# Designing a Minibinder for Phosphatidylethanolamine-Binding Protein

The binder covers a loop-rich surface of phosphatidylethanolamine-binding protein, where tryptophans and prolines lie alongside several lysines. It is a 94-residue helical minibinder that initially meets this surface with its second and third helices.

Target sequence: MQLTSPNFADRKPMSREHTCDGKNISPALEWSGVPQGTRSLVLIVDDPDAPDPAHPKMTWVHWVLYNIPATASALPEGVADKDLPEGTLQGINDWKKTGYGGPCPPIGEHRYFHKLYAVDVILPDLMRPTKGKLEKAMDGHVLSKAELVGLYER

Starting binder: QSEKERYDKEFKEKVKELLKKFVEEGNFEDFEEQFVGLMDELEKRAEENPELEELYRKYKSFQMFAFILLEDVKDQLDEEKREKIVERILKALK

Predicted structure:
Amino acid sequence: MQLTSPNFADRKPMSREHTCDGKNISPALEWSGVPQGTRSLVLIVDDPDAPDPAHPKMTWVHWVLYNIPATASALPEGVADKDLPEGTLQGINDWKKTGYGGPCPPIGEHRYFHKLYAVDVILPDLMRPTKGKLEKAMDGHVLSKAELVGLYER
Amino acid sequence: QSEKERYDKEFKEKVKELLKKFVEEGNFEDFEEQFVGLMDELEKRAEENPELEELYRKYKSFQMFAFILLEDVKDQLDEEKREKIVERILKALK
């Protein structure tokens, strides 16, 4: 399984459009090679370098999507909630809101891991789960994982 | 701009009150909820007044810093230890 973006290359800088310094809109994401047996997809975007990559304290969660239909192959740039693929549900990010919260690093250059998981289940509505709750629910169900890393410094 | 400075001052005073309450009570969930409410209000004001977008961006970055540090001490019964972390956060608030 492969995850890419037309907006940035793996381990390269993200545009300020996707960050708190610009429009704060999600990047376009595209994927392929979804395994047979996949029932749904999970997207988690997080940053392990918070608050300072020289002294990281936690992984900060930026975006949580689950139950993305296995037939979906992309999310458009700045996708609105109403335009998410049918059946897609959202979890809570570490700003305590649903949806995408863009890079806004207080110190240094951070790595923003866009992680796509193919899972062999369709999960029940977990009621805006945290990353941790979602990860527990999909444990033992992950068929494949893809990763795309963007960089941003303010 | 005096309008931006006035809103910044107002916002800082509200944040200081939330931090004082956290030192005294140790309730991180209450701090989170109240701070998110302040950010929602600032975001709405910034939609109406672009001058405030810079303040929103400043406090968005500050939010991450504050939440990480306060979560680290959320179960601390020692008020003095909570106060030390809050002092670090206040320095970042300028």
């Amino acid at each position: 399984m492969q995850l890419t973006s037309p907006n940035f290359a793996d381990r390269k800088p993200m545009s300020r459009e996707h960050t708190c310094d610009g429009k704060n809109i999600s990047p376009a994401l595209e994927w392929s090679g979804v395994p047979q047996g996949t029932r749904s997809l999970v997207l988690i975007v997080d940053d392990p370098d918070a608050p300072d990559p020289a002294h990281p304290k936690m992984t900060w969660v930026h975006w949580v999507l689950y139950n993305i239909p296995a037939t979906a192959s992309a999310l458009p740039e700045g996708v609105a909630d109403k335009d998410l693929p049918e059946g897609t549900l959202q979890g809570i990010n570490d700003w305590k809101k649903t949806g995408y919260g863009g890079p806004c690093p207080p110190i240094g250059e951070h790595r923003y891991f866009h992680k796509l998981y193919a899972v062999d289940v369709i999960l029940p509505d977990l009621m805006r789960p945290t990353k941790g709750k979602l990860e527990k629910a999909m444990d033992g169900h992950v068929l494949s994982k893809a990763e795309l890393v963007g960089l941003y410094e303010r | 701009q005096s309008e931006k400075e006035r809103y910044d001052k107002e916002f800082k005073e509200k944040v200081k009150e939330l931090l004082k309450k956290f030192v005294e009570e140790g309730n991180f969930e209450d701090f989170e909820e109240q701070f998110v409410g302040l950010m929602d209000e600032l975001e709405k004001r910034a939609e109406e007044n672009p001058e405030l977008e810079e303040l929103y961006r400043k406090y968005k970055s500050f939010q991450m810093f504050a939440f990480i540090l306060l979560e680290d001490v959320k179960d601390q019964l020692d008020e003095e230890k909570r106060e030390k972390i809050v002092e670090r956060i206040l320095k970042a608030l300028k």

All structures and outcomes here are computed, and only experiments could confirm them. Each candidate is made from the incumbent, the best design so far, and compared with it. Mutations are always in the binder.

## Candidate 1

Q: What do Asp40Trp in helix 2 and Ser61Val in helix 3 do?

A: The calculation strongly disfavors them. Trp40 gives up a salt bridge to target Lys97 and hardly reaches it. Val61 rests against target Cys104, which serine only grazed, while binder Lys60 loses that contact. The missing charge pair or valine's poor fit in a helix could be responsible.

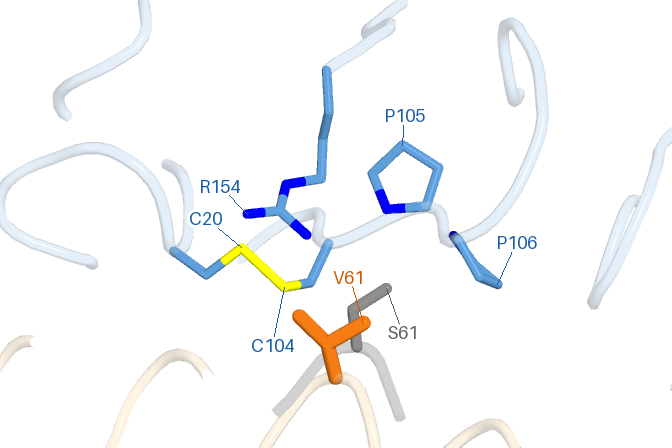
Ser61Val near target Cys104 and Pro106, with the old side chain gray, the new one orange and target residues blue. These views use one predicted model apiece and draw its polar contacts as dashes; a bond that most other predictions lack is treated as absent in the text.

## Candidate 2

Q: How do Val36Ala in helix 2 and Asp72Lys, just past helix 3, fare?

A: This candidate is far inferior by the score, and cannot be placed reliably on the target. Alanine shortens a side chain that lay against target Lys96, and Lys72 brings positive charge near target Lys57. Either could plausibly hurt.

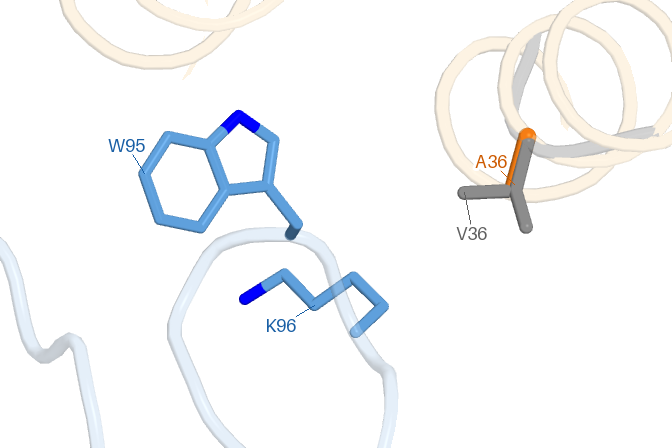
Val36Ala near target Trp95 and Lys96, with the variant laid onto the earlier design's pose.

## Candidate 3

Q: What follows from Glu43Leu in helix 2?

A: Predicted binding is about the same, so the incumbent stays. Glu43 forms a salt bridge with target Lys97, whereas leucine makes no lasting contact. The bridge seems dispensable, perhaps because binder Asp40 pairs with the same lysine.

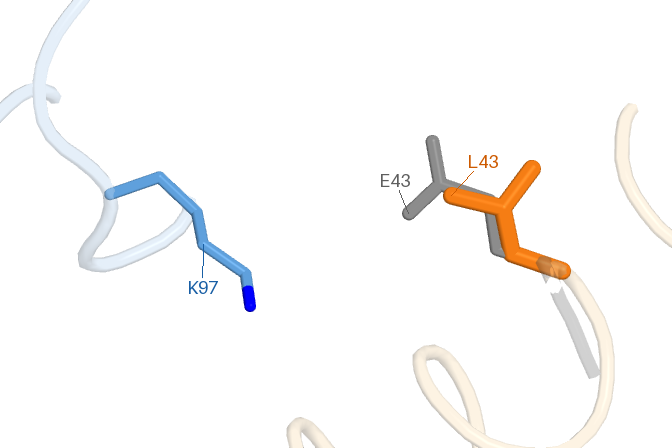
Glu43Leu beside target Lys97.

## Candidate 4

Q: What happens with Ser61Ala and Phe67Asn, both in helix 3?

A: The pair is heavily disfavored by the calculation, which finds no dependable binding arrangement. Ser61 only skims the target, but Phe67 sits against target Trp60. Replacing that aromatic ring with a small polar group is the likelier cause, though this pair cannot establish it.

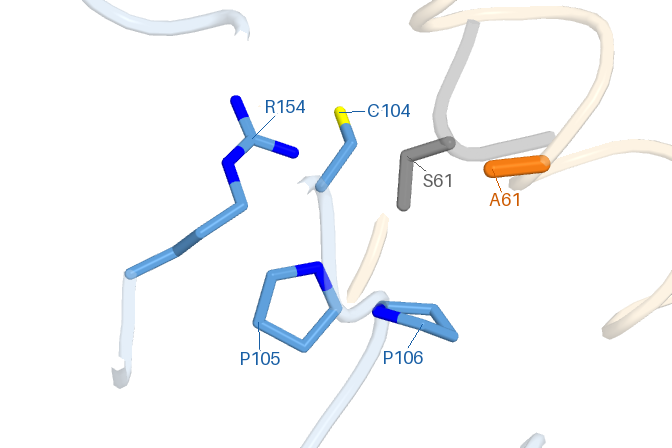
Ser61Ala near target Cys104, Pro105, Pro106 and Arg154.

## Candidate 5

Q: What is the effect of Gln63Val and Ile68Trp in helix 3?

A: The candidate is predicted to bind far more weakly, and its position is uncertain. In the incumbent, Gln63 lies on target Trp95, and Ile68 nestles among target Ala50, Pro51, Lys57, Met58 and Trp60. Valine may be too short for the first site, or tryptophan too bulky for the second.

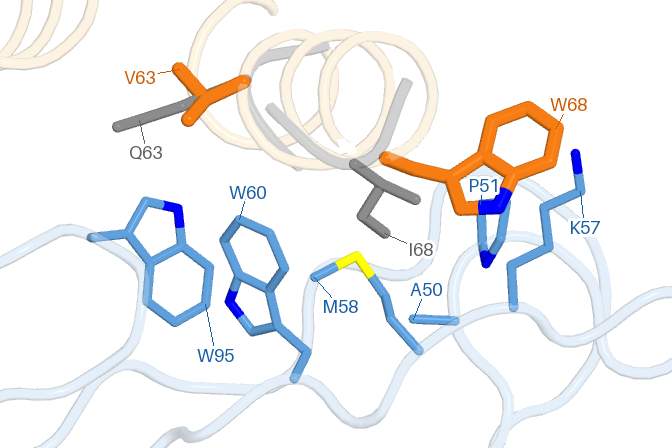
Ile68Trp and Gln63Val with target Ala50, Pro51, Met58, Trp60 and Trp95.

## Candidate 6

Q: How do Lys60Phe and Ser61Gln in helix 3 compare?

A: They are level with the incumbent by the score and are not kept. Phe60 retains the lysine's contacts with target Trp95 and Cys104 and adds Cys20 and Gly101. Gln61 hydrogen-bonds to target Arg154. The contacts do not explain why these additions bring no gain.

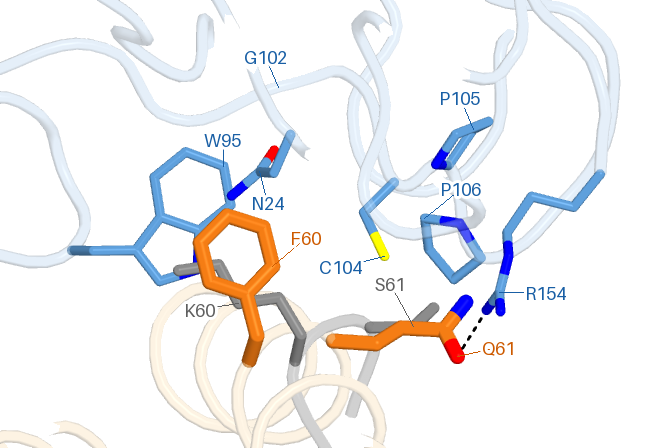
Lys60Phe and Ser61Gln with target Trp95, Cys104 and Arg154.

## Candidate 7

Q: What comes of Arg57Glu and Ile68Phe in helix 3?

A: Predicted binding is weaker. Binder Arg57 lies against target Cys20 and Asp21 and hydrogen-bonds to the Cys20 backbone; glutamate exchanges all this for a hydrogen bond to target Asn24. Phe68 reaches target Pro106 but leaves target Lys57. The lost arginine contacts or the larger ring could account for the decline.

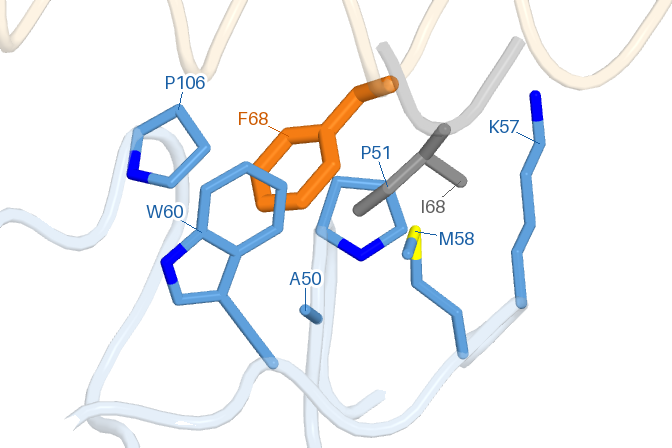
Ile68Phe among target Ala50, Pro51, Lys57, Met58, Trp60 and Pro106.

## Candidate 8

Q: What does Met64Gln do in the middle of helix 3?

A: It is favored by the calculation and becomes the incumbent. Glutamine keeps methionine's contacts with target Trp60 and Pro106 but loses Trp95, while binder Phe65 gains Pro106. A polar side chain of similar length may let the helix settle better, although no new hydrogen bond appears to explain the gain.

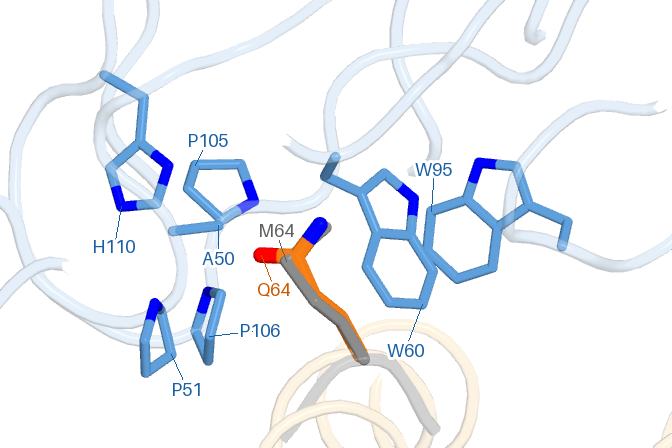
Met64Gln near target Trp60, Trp95 and Pro106.

## Candidate 9

Q: How does Asp72Tyr, in the loop after helix 3, perform?

A: It is inferior by the score. In this incumbent, Asp72 forms a salt bridge with target Lys57, whereas tyrosine simply leans on the lysine. The large ring apparently offers too little in exchange for the charge pair.

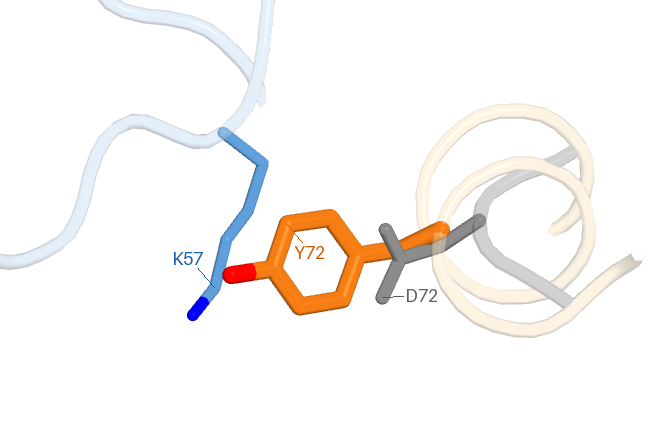
Asp72Tyr beside target Lys57.

## Candidate 10

Q: What results from Leu69Glu and Glu71Asn at the end of helix 3?

A: The candidate is predicted to bind more tightly, and both mutations are carried forward. Leu69 scarcely meets target Lys57, but Glu69 lies against it and forms a salt bridge. Position 71 only brushes target Met58, before and after. The charge pair is a plausible explanation, though neither mutation is tested alone.

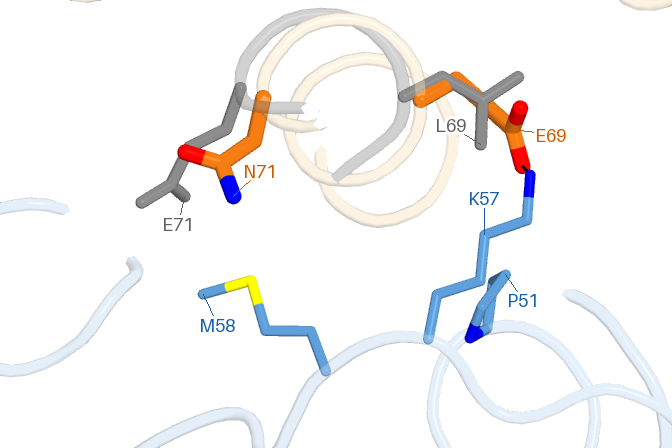
Leu69Glu and Glu71Asn near target Pro51, Lys57 and Met58.

## Candidate 11

Q: What do Glu32Gln in helix 2 and Ser61Ala in helix 3 change?

A: The calculation has no clear preference, so the incumbent remains. Gln32 loses a salt bridge to target Lys96. Ala61 trades a hydrogen bond to the target's Cys104 backbone for contact with Pro106. Its tolerance here points toward Phe67Asn as the problem in candidate 4, although the surrounding sequence differs.

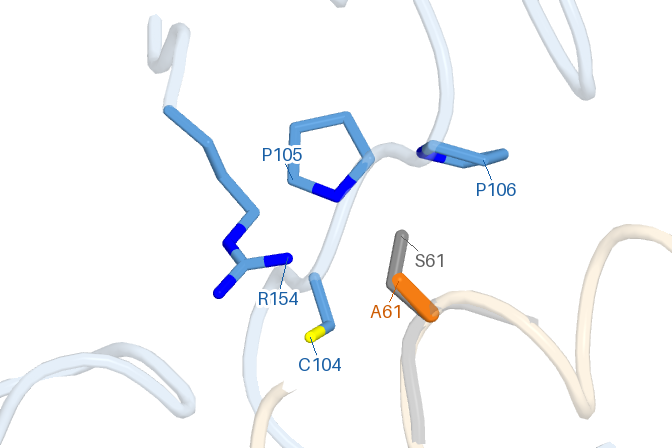
Ser61Ala beside target Cys104 and Pro106.

## Candidate 12

Q: Where do Glu32Leu in helix 2 and Arg57Tyr in helix 3 lead?

A: They are disfavored by the calculation. Leu32 cannot form the salt bridge with target Lys96. Tyr57 touches target Cys20 and Asn24 but lacks arginine's hydrogen bond to the Cys20 backbone. Since candidate 11 tolerates losing the same bridge, suspicion falls more on the tyrosine.

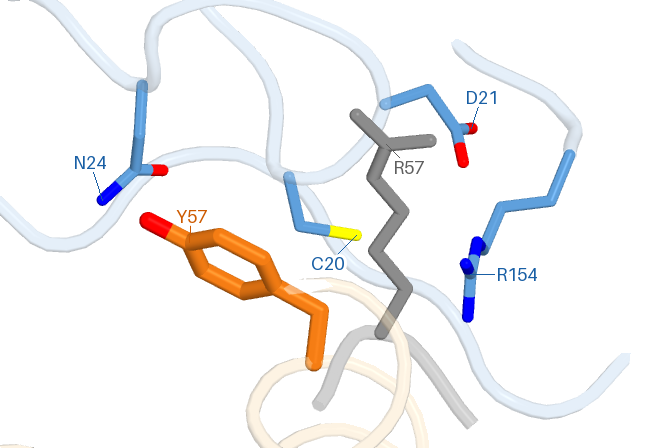
Arg57Tyr near target Cys20, Asp21, Asn24 and Arg154.

## Candidate 13

Q: What happens when helix 3 carries Gln64Met and Phe65Arg?

A: Much weaker binding is predicted. Met64 restores contact with target Trp95 but reverses an earlier improvement. Phe65 covers target Pro51, Pro106 and Ile107, whereas arginine only grazes the last two. Binder Arg57 also loses its hydrogen bond to target Cys20. A charged group probably suits this nonpolar patch poorly, but both mutations may contribute.

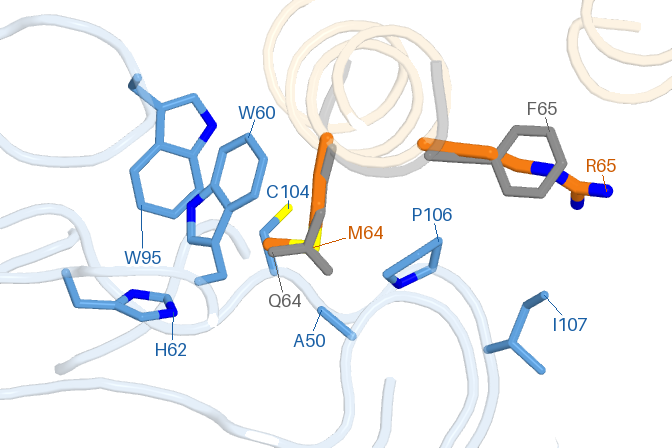
Gln64Met and Phe65Arg with target Trp60, Trp95, Pro106 and Ile107.

## Candidate 14

Q: What does Glu32Gln do by itself?

A: Predicted binding is essentially unchanged, and the mutation is not adopted. Glutamine keeps glutamate's size but drops its charge, leaving only a faint contact with target Lys96. Tested in isolation, this salt bridge appears to contribute little.

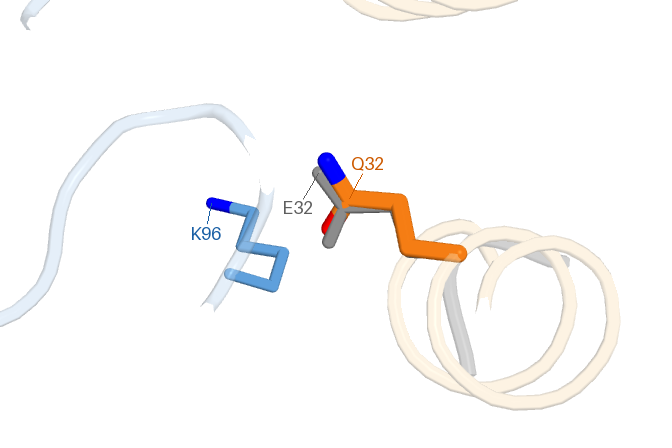
Glu32Gln beside target Lys96.

## Candidate 15

Q: How do Glu32Arg in helix 2 and Gln63Ile in helix 3 fare?

A: By the score, they are far inferior. Arg32 lies against target Lys96, replacing opposite charges with like ones. Ile63 largely loses glutamine's contact with target Trp95, and binder Arg57 loses its hydrogen bond to target Cys20. Repulsion may matter, as may a shorter, branched side chain at 63, which candidate 5 also has.

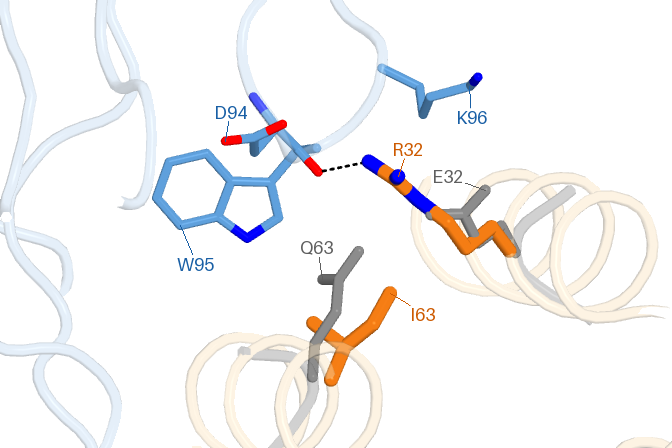
Glu32Arg and Gln63Ile near target Asp94, Trp95 and Lys96.

## Candidate 16

Q: What follows from Ile68Ser in helix 3 and Asp72Pro in the adjoining loop?

A: This candidate is superior by the score and becomes the incumbent. Ser68 keeps only target Ala50 and Pro51 from isoleucine's broader set of contacts, while binder Gln64 now reaches Ala50. Pro72 rests against target Lys57, which loses its salt bridges to both Asp72 and Glu69. Serine may relieve crowding, or proline may stiffen the loop enough to outweigh those losses; their effects cannot be separated.

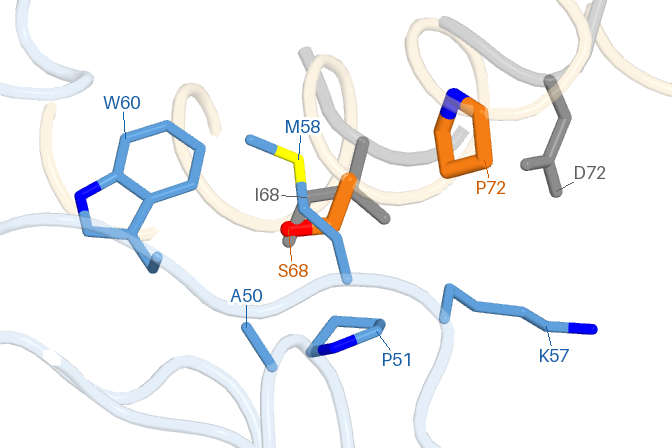
Ile68Ser and Asp72Pro with target Ala50, Pro51 and Lys57.

## Candidate 17

Q: What is the effect of Glu32Gln and Glu33Asp in helix 2?

A: The calculation rates them about equal to the incumbent, which stays. Gln32 still touches target Lys96 without the salt bridge, and position 33 has no consistent target contact in either form. Binder Arg57 loses its hydrogen bond to target Cys20 at no clear cost, so that bond alone seems not to be decisive.

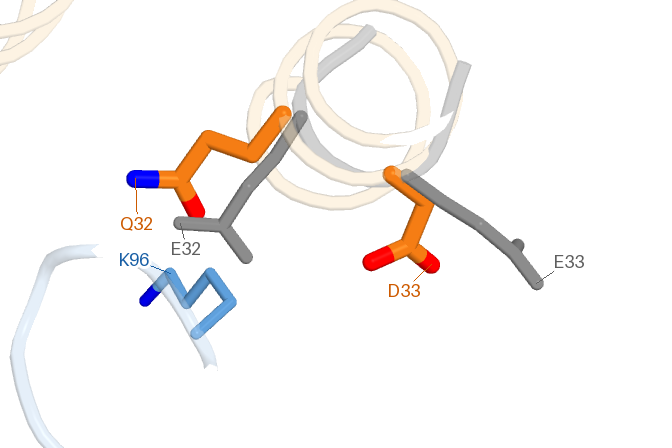
Glu32Gln and Glu33Asp near target Lys96.

## What This Target Wants From a Binder

The best design is candidate 16, carrying Met64Gln, Ile68Ser, Leu69Glu, Glu71Asn and Asp72Pro. It is predicted to bind far more tightly than the starting binder, with a confidently modelled interface.

Final binder: QSEKERYDKEFKEKVKELLKKFVEEGNFEDFEEQFVGLMDELEKRAEENPELEELYRKYKSFQQFAFSELNPVKDQLDEEKREKIVERILKALK

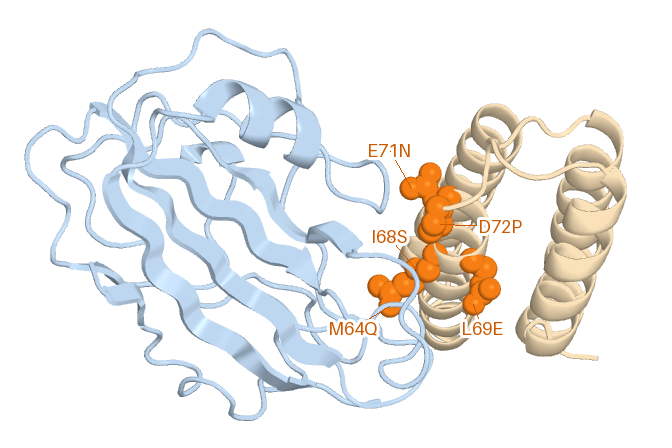
The whole final complex, with the target pale blue, the binder pale orange and side chains that differ from the start as orange spheres.

Helix 3 carries most of the interface. The predictions favor glutamine over methionine at binder position 64, against target Ala50, Trp60, Trp95 and Pro106. They also support keeping binder Phe65 on target Pro51, Pro106 and Ile107, Phe67 on target Trp60, Gln63 on target Trp95, and Arg57 by target Cys20, although that evidence comes from paired mutations. Binder positions 60 and 61, near target Cys104, accept some variation.

Toward the helix's end, the calculation favors a small serine at 68 together with proline at 72, and glutamate at 69 together with asparagine at 71. These face target Ala50, Pro51, Lys57 and Met58. In helix 2, binder Val36 and Asp40 are best left against target Lys96 and Lys97, while the salt bridges from positions 32 and 43 appear optional.

Disfavored designs carry aromatic rings at binder positions 68 or 72, branched nonpolar residues at 63, nonaromatic replacements at 65 or 67, or new positive charges facing the target's lysines. Overall, the predictions favor a close fit around the target's tryptophans and prolines over simply adding bulk or contacts.